Interviewer: Which residue stands out at this site?

Designer: A tyrosine on one of the target's helices, beside a strand whose edge is open to backbone pairing. The target is a ClpX-type ZB domain-containing protein from Bacillota, possibly just one domain of it. Every structure and outcome here is computed, and none is measured.

Interviewer: The target sequence is: MSFCELCRKNDIQVHLTISENKTIHICMECNNNFTANYMGIELSSFQPGIYEFSGIRGKKHIFNVQRRVSPMGIGYEANEVTKDGSPGFTVAVMDGVDCDQQLLLEKLKTKVKKTIFKRYLKKSFSPYGGKTISIKDSEVTGRFEYNEDNDTPKLVIDGKEFTWEEFGRMLNSYEGFQFQLKIMDITEDIK

The starting 63-residue minibinder is: MPRYKILKDNATVTIRREGGRTEIEFHFTVRPEDDPDPDEVLRMRWIFRELPNGEYDQRLEEL

Modelled complex:
Amino acid sequence: MSFCELCRKNDIQVHLTISENKTIHICMECNNNFTANYMGIELSSFQPGIYEFSGIRGKKHIFNVQRRVSPMGIGYEANEVTKDGSPGFTVAVMDGVDCDQQLLLEKLKTKVKKTIFKRYLKKSFSPYGGKTISIKDSEVTGRFEYNEDNDTPKLVIDGKEFTWEEFGRMLNSYEGFQFQLKIMDITEDIK
Amino acid sequence: MPRYKILKDNATVTIRREGGRTEIEFHFTVRPEDDPDPDEVLRMRWIFRELPNGEYDQRLEEL
């Protein structure tokens, strides 16, 4: 096992190279502290790692929460840890270097709660088509992920992965409707 | 390690994506916090890159 050269407790996540070609291998939080000190930013107390949220019907959702510090600002990212191999939910927030960091973390937690309590898709049965997936209320939110197999991204909706073909089939009932597509950074608020 | 304060003037960012991995290159200006000369600034490059093994490469250097 390779542990952070500074704290000796966490796994290595970052290979940090400083101007003199000196490279150290550190965890994300030690890298955050280095970056913040370099920029004159005081970081609030933050415990990275596993956070639990209760979702629909009391289902437990486990997220790995990390902080990111950069010249652009301070961010938090929550990535769901799933047991079934599904991609799960990803939630992120960011604000400027002078932001209220505790308020930003609470914004992340609120965004996670809203995200896991909303479903855009529903299962349906037809006598001739079997189980199908359809759009519940004419609205879909999701994210794009890299698809190593071809030149189109994967779609993640309700924490589940779909191809563009599968998504297109969900749209069959909307022939004759208008649509709008707005693509936003993962740290932006939807709606 | 000297401390710096970021100046927001002339900040630029370049984002590149290859093979599902993102590289961010940020050019920015800093002023040494402990230097009394207010006209002395440094132009910096910050690079943050995803690696194939799920780790990250970060470089911070003077331009």
């Amino acid at each position: 096992m390779s542990f952070c050269e500074l704290c000796r407790k966490n796994d290595i996540q970052v290979h940090l190279t400083i101007s003199e070609n000196k490279t150290i291998h550190i965890c994300m939080e030690c890298n955050n502290n280095f970056t913040a000190n370099y920029m004159g930013i005081e970081l609030s107390s933050f415990q990275p790692g596993i956070y639990e949220f209760s979702g629909i019907r009391g289902k437990k959702h486990i997220f790995n929460v990390q902080r990111r510090v950069s010249p652009m600002g301070i961010g938090y990212e929550a990535n769901e840890v799933t047991k079934d191999g599904s991609p799960g939910f990803t939630v992120a927030v960011m604000d400027g270097v002078d932001c209220d960091q505790q308020l930003l973390l609470e914004k992340l937690k609120t965004k996670v709660k809203k995200t896991i309590f909303k479903r855009y898709l529903k299962k349906s049965f037809s006598p001739y088509g079997g189980k199908t997936i359809s759009i519940k209320d004419s609205e879909v939110t999701g994210r794009f992920e890299y698809n190593e197999d071809n030149d189109t991204p994967k779609l993640v909706i309700d924490g589940k992965e779909f191809t563009w073909e599968e998504f297109g089939r969900m749209l069959n009932s909307y022939e004759g409707f208008q649509f709008q597509l707005k693509i936003m950074d993962i740290t932006e608020d939807i709606k | 390690m000297p401390r710096y304060k970021i100046l927001k003037d002339n900040a630029t960012v370049t984002i590149r994506r290859e093979g599902g991995r993102t590289e961010i290159e940020f050019h920015f200006t800093v002023r040494p916090e402990d230097d009394p000369d207010p006209d002395e600034v440094l132009r910096m490059r910050w690079i943050f890159r995803e690696l194939p093994n799920g780790e990250y490469d970060q470089r911070l250097e003077e331009l």

How do they meet?

Designer: The binder's fifth strand pairs with the target's backbone from Q13 to S19. Its first strand lies against that tyrosine, target Y38, and several hydrophobic side chains cover target P71 and M72. Each step mutates the parent, meaning the best binder so far.

Interviewer: What happens with G20L+F28W?

Designer: Binder G20, in a loop, grazes target Y146, while F28 in the third strand rests on target P71. The pair is predicted to bind worse. Leucine reaches Y146 and tryptophan keeps P71, so the contacts don't explain it. Losing a flexible glycine or crowding in a larger ring could be responsible.

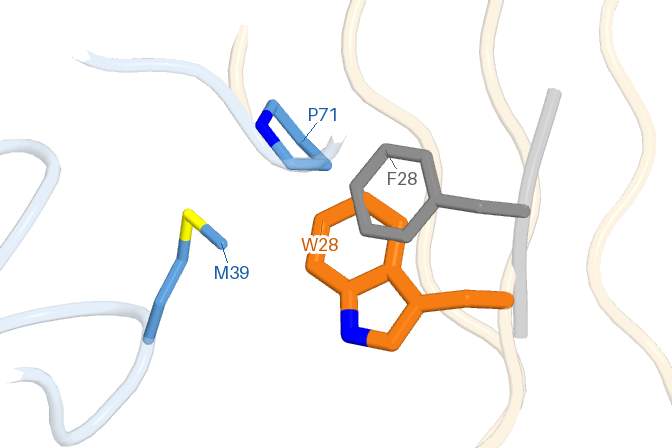
F28W near target M39 and P71, with the old side chain gray, the new one orange and target residues blue. These views use one predicted model apiece and draw its polar contacts as dashes; the discussion ignores those that don't recur across predictions.

Interviewer: And W46Y+E55Q?

Designer: W46, in the binder's fourth strand, lies on target S70 and P71. E55, in the fifth, touches target Q13 and hydrogen-bonds to H15. This design outperforms in silico and becomes the parent. Both residues keep their partners. Y46 adds target M72, while Q55 meets target I12 and bonds to its backbone, plausibly because an amide can donate a hydrogen bond where a carboxylate cannot. Either mutation could account for the gain.

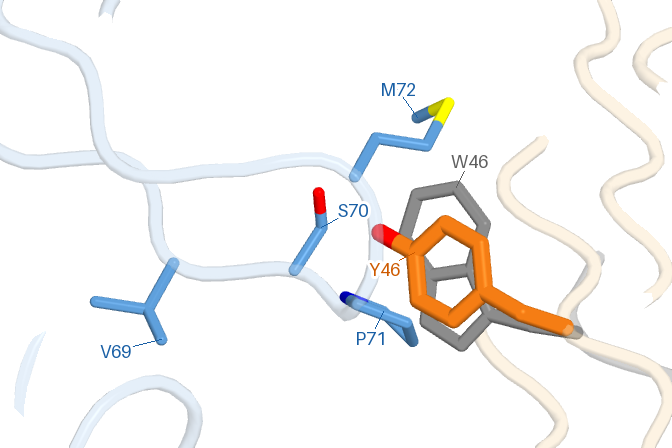
W46Y beside target V69, S70, P71 and M72.

Interviewer: What about F26G+Q58I?

Designer: Binder F26, in the third strand, covers target P71 and M72. Q58 pairs with the target strand, touches L16 and hydrogen-bonds to N31 and T35. The combination is predicted to boost binding and is carried forward. G26 gives up nearly all contact, but I58 keeps the pairing and nestles against target V14 and L16. A branched, strand-favoring hydrophobe may suit that spot better than an amide, though the two mutations aren't separated.

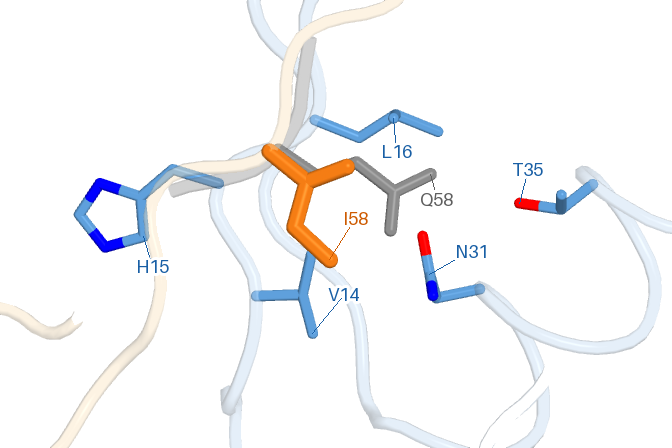
Q58I among target V14, H15, L16, N31 and T35.

Interviewer: How does E33M+L60M fare?

Designer: Binder E33 is a loop residue with no lasting target contact. L60 pairs with target T17 and S19 and leans on Y38 and M39. The step is computed to be favorable, making this the parent. M33 stays off the interface, whereas M60 touches target I18, F34, T35 and Y38. I infer that flexible methionine fits well between the target's strand and helix, though M33 may contribute indirectly.

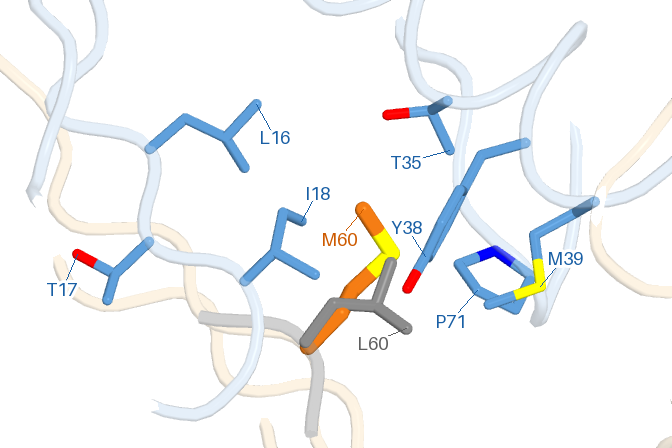
L60M with target L16, T17, I18, T35, Y38, M39 and P71.

Interviewer: What does Y56F+M60I do?

Designer: Binder Y56 pairs with target Q13 and H15, rests on M28 and hydrogen-bonds to R68, while M60 occupies the pocket between strand and helix. Predicted binding is about the same, so the parent stays. F56 loses the R68 bond, and I60 keeps only target I18 as a packing partner. Both retain their backbone bonds, which may explain the tolerance.

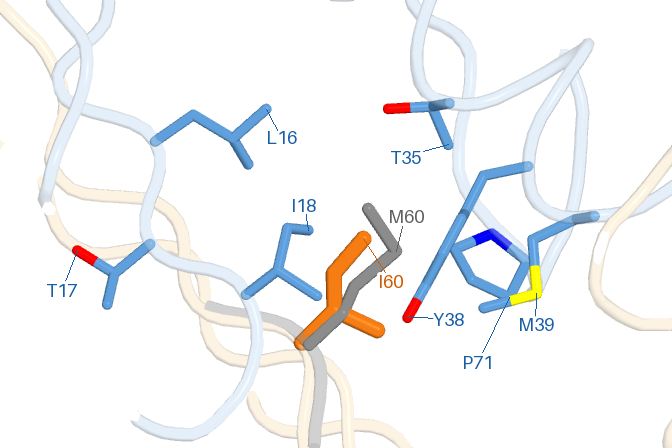
M60I with target L16, T17, I18, T35, Y38, M39 and P71.

Interviewer: And Y4H+I58L?

Designer: Y4, in the binder's first strand, bonds to the backbone of target Y38 and lies against Y38 and M39. I58 sits on target V14 and L16. This variant underperforms in silico. H4 adds hydrogen bonds and L58 keeps the same partners, though binder R3 loses its backbone bond to Y38. Leucine's weaker preference for strands is one possible cause.

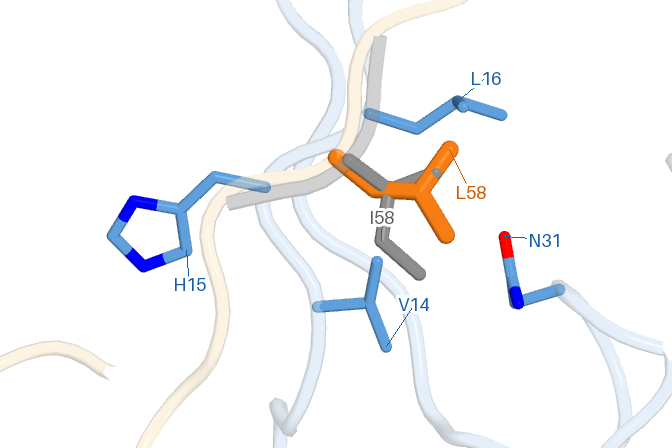
I58L near target V14, H15, L16 and N31.

Interviewer: What comes of F48L+D57V?

Designer: Binder F48 only skims target R68, and D57 is similarly loose against target H15. The prediction hardly moves. L48 has no steady partner, and V57 settles on H15 while binder L51 leaves it, so this may be an even trade.

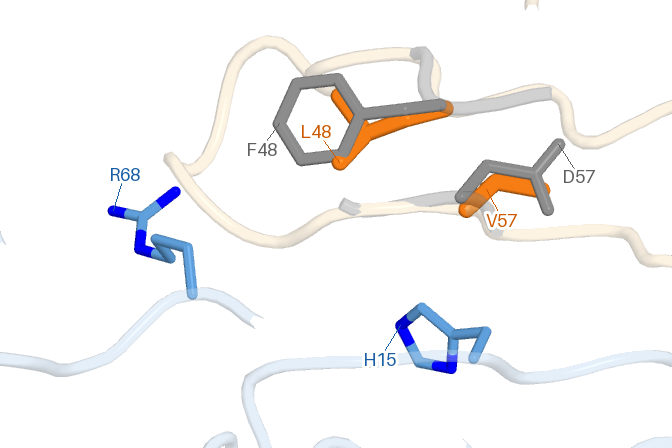
D57V and F48L with target H15 and R68.

Interviewer: What about A11R+E62K?

Designer: Binder A11, in a loop, makes no consistent contact, and E62 brushes target S19. The result is computed to be neutral. R11 bonds to the backbone of target P71, K62 remains peripheral, and the binder's N-terminus swaps some contacts. An exposed hydrogen bond probably adds little, since water competes for it.

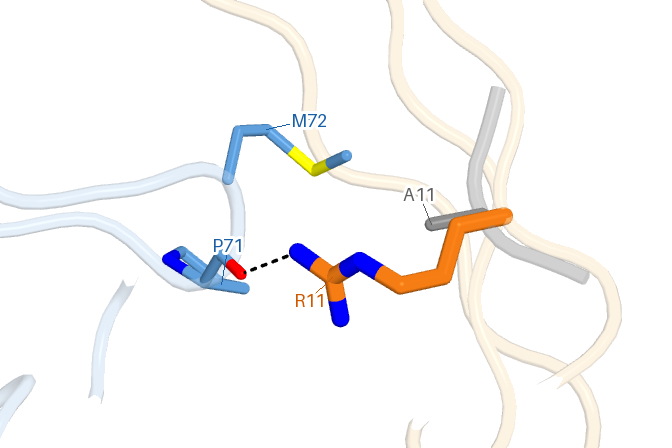
A11R beside target P71 and M72.

Interviewer: And P2E+Y56F?

Designer: P2, near the binder's N-terminus, rests on target G40, and Y56 contacts target M28 and R68. In silico, this matches the parent. E2 only brushes target Y38, which binder M1 now touches in place of R3. F56 again forfeits the R68 bond, suggesting that the hydroxyl is dispensable.

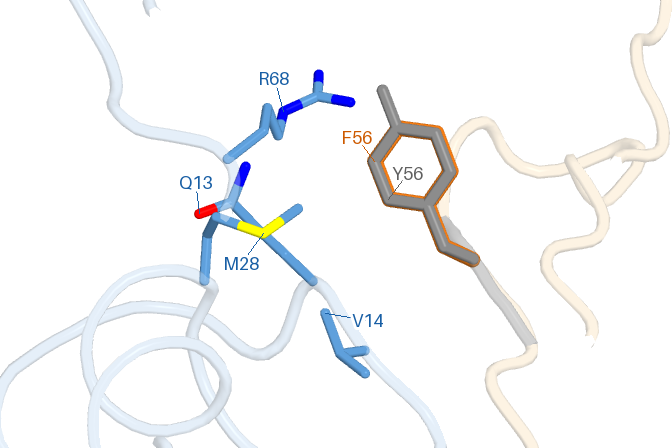
Y56F with target Q13, V14, M28 and R68.

Interviewer: What if it's P2V+Y56D?

Designer: That replaces the same proline on target G40 and the whole ring on target M28. No real change in binding is predicted. V2 makes little contact, while D56 trades the M28 packing for a salt bridge with target R68. Tyrosine, phenylalanine and aspartate all keep the strand pairing, which may be this position's main job.

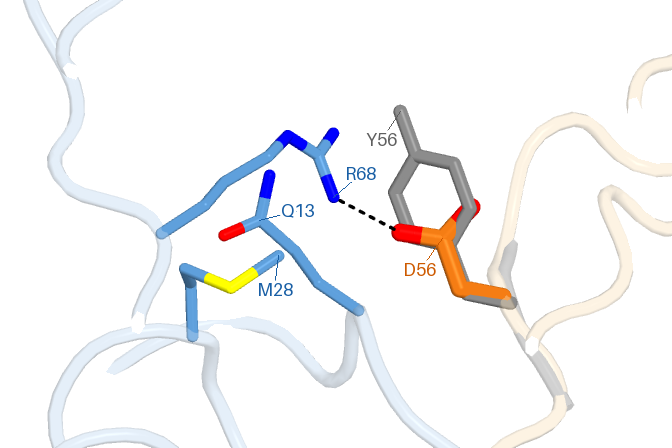
Y56D near target Q13, M28 and R68.

Interviewer: How about R3M+Y4H?

Designer: Binder R3 and Y4 both lie against target Y38 and bond to its backbone. The variant comes out level with the parent in silico. M3 shifts its backbone bond to target N37, and H4 adds one to G40. Both still touch Y38, so the grip on that helix seems preserved.

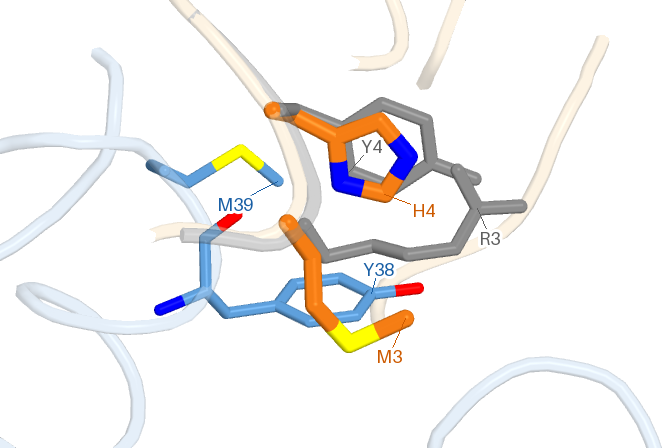
Y4H and R3M against target Y38 and M39.

Interviewer: And G20Y+F28L?

Designer: Binder G20 is just within reach of target Y146, and in this parent F28 contacts target M39 as well as P71. These mutations are predicted to diminish binding. Y20 reaches Y146, but L28 loses M39. Both this step and G20L+F28W remove the glycine and the phenylalanine together, so I can't say which matters.

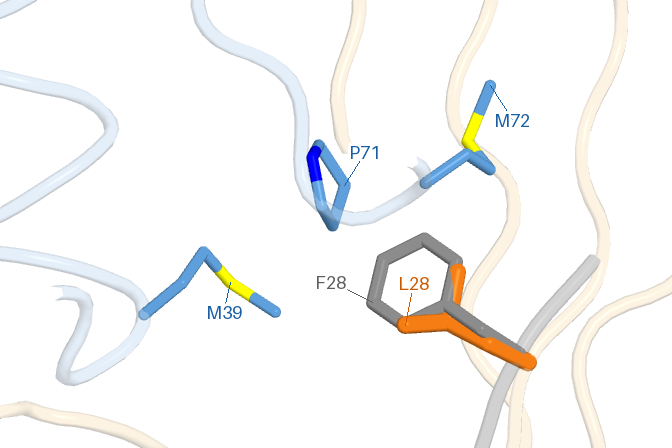
F28L near target M39, P71 and M72.

Interviewer: What does M60Q+E61R bring?

Designer: Binder M60 packs among target I18, F34, T35 and Y38, while E61 has only a glancing contact with S19. The pair is computed to be unfavorable. Q60 hydrogen-bonds to target T35 but loses F34 and the backbone bond to S19, and R61 scarcely reaches target E20. Burying an amide in a greasy pocket is the likelier cost.

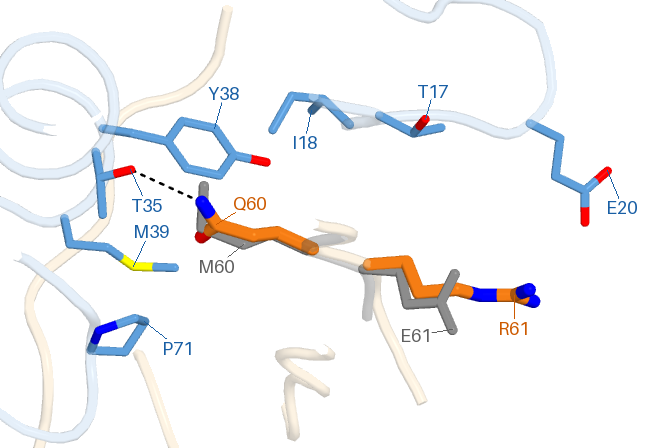
M60Q and E61R with target T17, I18, E20, T35, Y38, M39 and P71.

Interviewer: And M60F+E62R?

Designer: Those replace the pocket methionine and the glutamate bordering target S19. The design is predicted to bind about as well as the parent. F60 keeps both backbone bonds and touches target L16, I18, T35, Y38, M39 and P71, while R62 stays marginal. The pocket apparently accepts a ring without rewarding the wider contact.

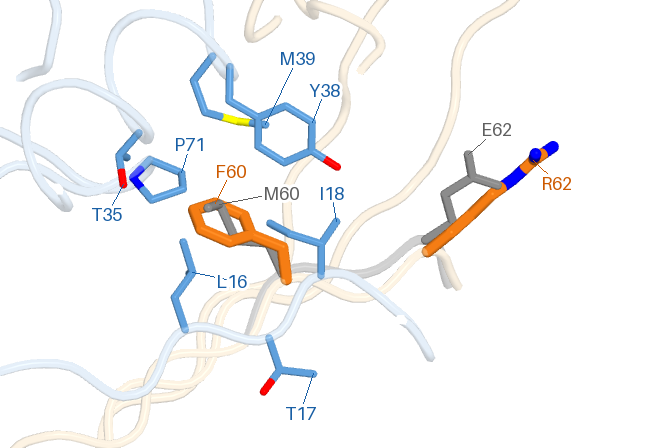
M60F and E62R with target L16, T17, I18, T35, Y38, M39 and P71.

Interviewer: What happens with R3Q+Y4H?

Designer: The binder's arginine and tyrosine again start out holding target Y38. Computed binding is essentially unchanged. Q3 bonds to the backbone of target N37, and H4 keeps Y38 and M39. Histidine is now tolerated in two settings, which points toward I58L as the trouble in Y4H+I58L, unless the position 3 mutations compensate.

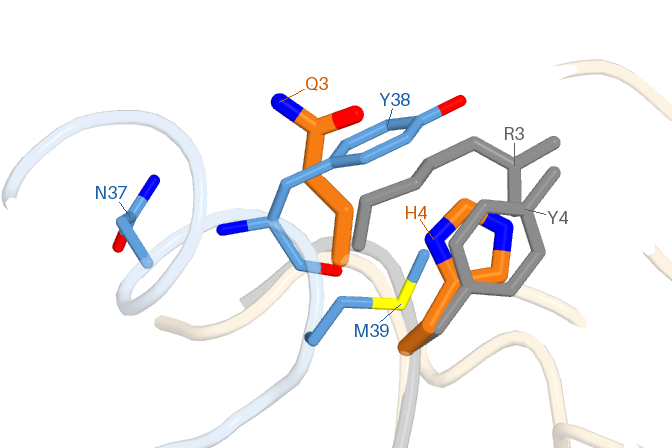
Y4H and R3Q beside target N37, Y38 and M39.

Interviewer: What about P2I+G19L?

Designer: Binder P2 touches target G40, and G19, in a loop, sits at the fringe of target Y146. This makes no appreciable difference in silico. I2 only grazes target Y38, and L19 hardly meets Y146, so neither seems to bury much surface.

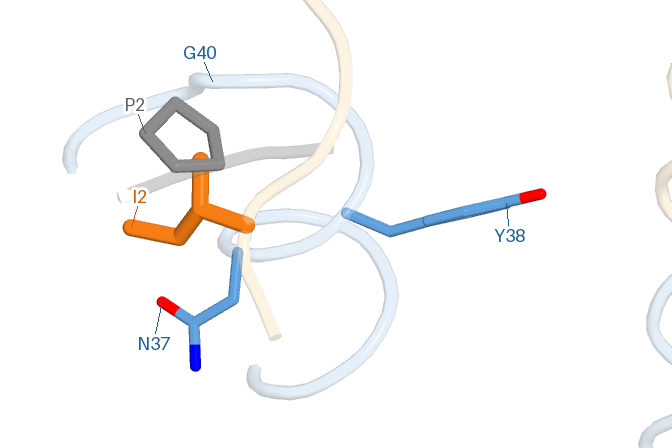
P2I near target N37, Y38 and G40.

Interviewer: And D57L+M60S?

Designer: Binder D57 is loosely beside target H15, and M60 both fills the pocket and pairs with target T17 and S19. This design is predicted to bind far worse. L57 still makes little contact, while S60 loses the packing and both backbone bonds. Serine is probably too small and polar to anchor this end of the strand, although L57 isn't tested alone.

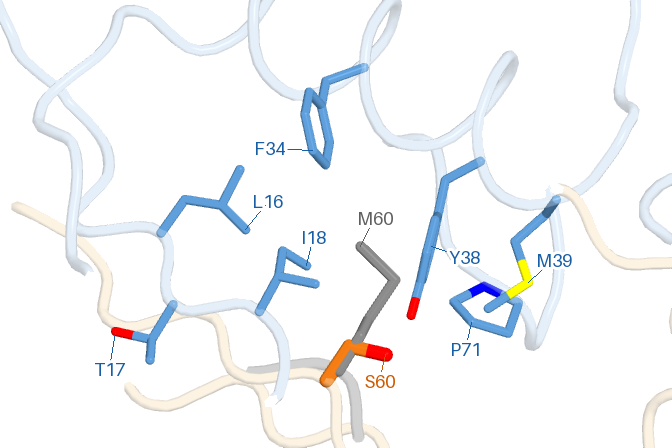
M60S with target L16, T17, I18, F34, Y38, M39 and P71.

Interviewer: How does P2E+G19K do?

Designer: Binder P2 rests on target G40, and G19 has slight contact with target Y146. Predicted binding holds steady. K19 now lies against Y146, E2 skims target Y38, and binder M1 replaces R3 on that ring. The N-terminus appears able to rearrange at little cost.

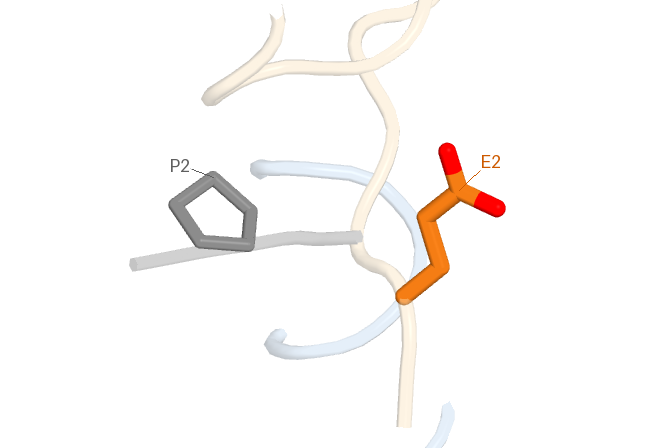
P2E, with the old binder laid onto the new pose and no target residue close enough to be drawn.

Interviewer: Which design is best overall?

Designer: The one carrying F26G+E33M+W46Y+E55Q+Q58I+L60M. It is predicted to bind far better than the start, with a confidently modelled interface.

Its sequence is: MPRYKILKDNATVTIRREGGRTEIEGHFTVRPMDDPDPDEVLRMRYIFRELPNGQYDIRMEEL

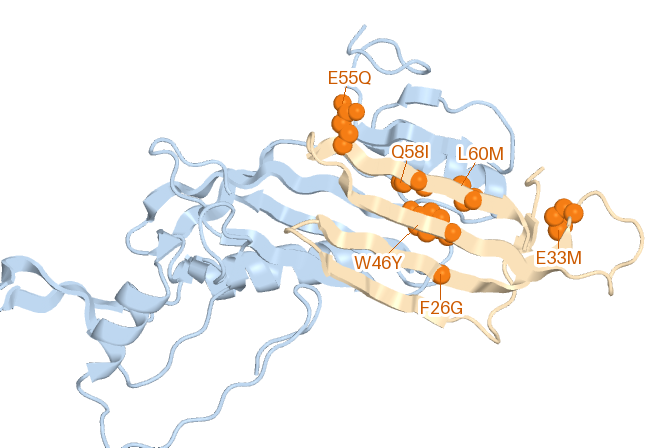
The final complex, with the target pale blue, the binder pale orange and the mutated side chains as orange spheres.

Interviewer: So what does this target want from a binder?

Designer: The predictions favor a strand paired along target Q13 to S19, with hydrophobic anchors at binder positions 58 and 60. Isoleucine suits 58, against target V14 and L16. Position 60, between target I18 and the Y38 helix, takes methionine, isoleucine or phenylalanine. They also favor Q55 by target I12 and H15, Y46 over target S70 to M72, and tyrosine or histidine at binder position 4 against Y38. Binder positions 2, 3, 19, 56 and 62 look permissive.

The predictions argue against small or polar residues at 60, against replacing binder G20 and F28 together and, less firmly, against leucine at 58. Because the mutations come in pairs, each single preference remains an inference.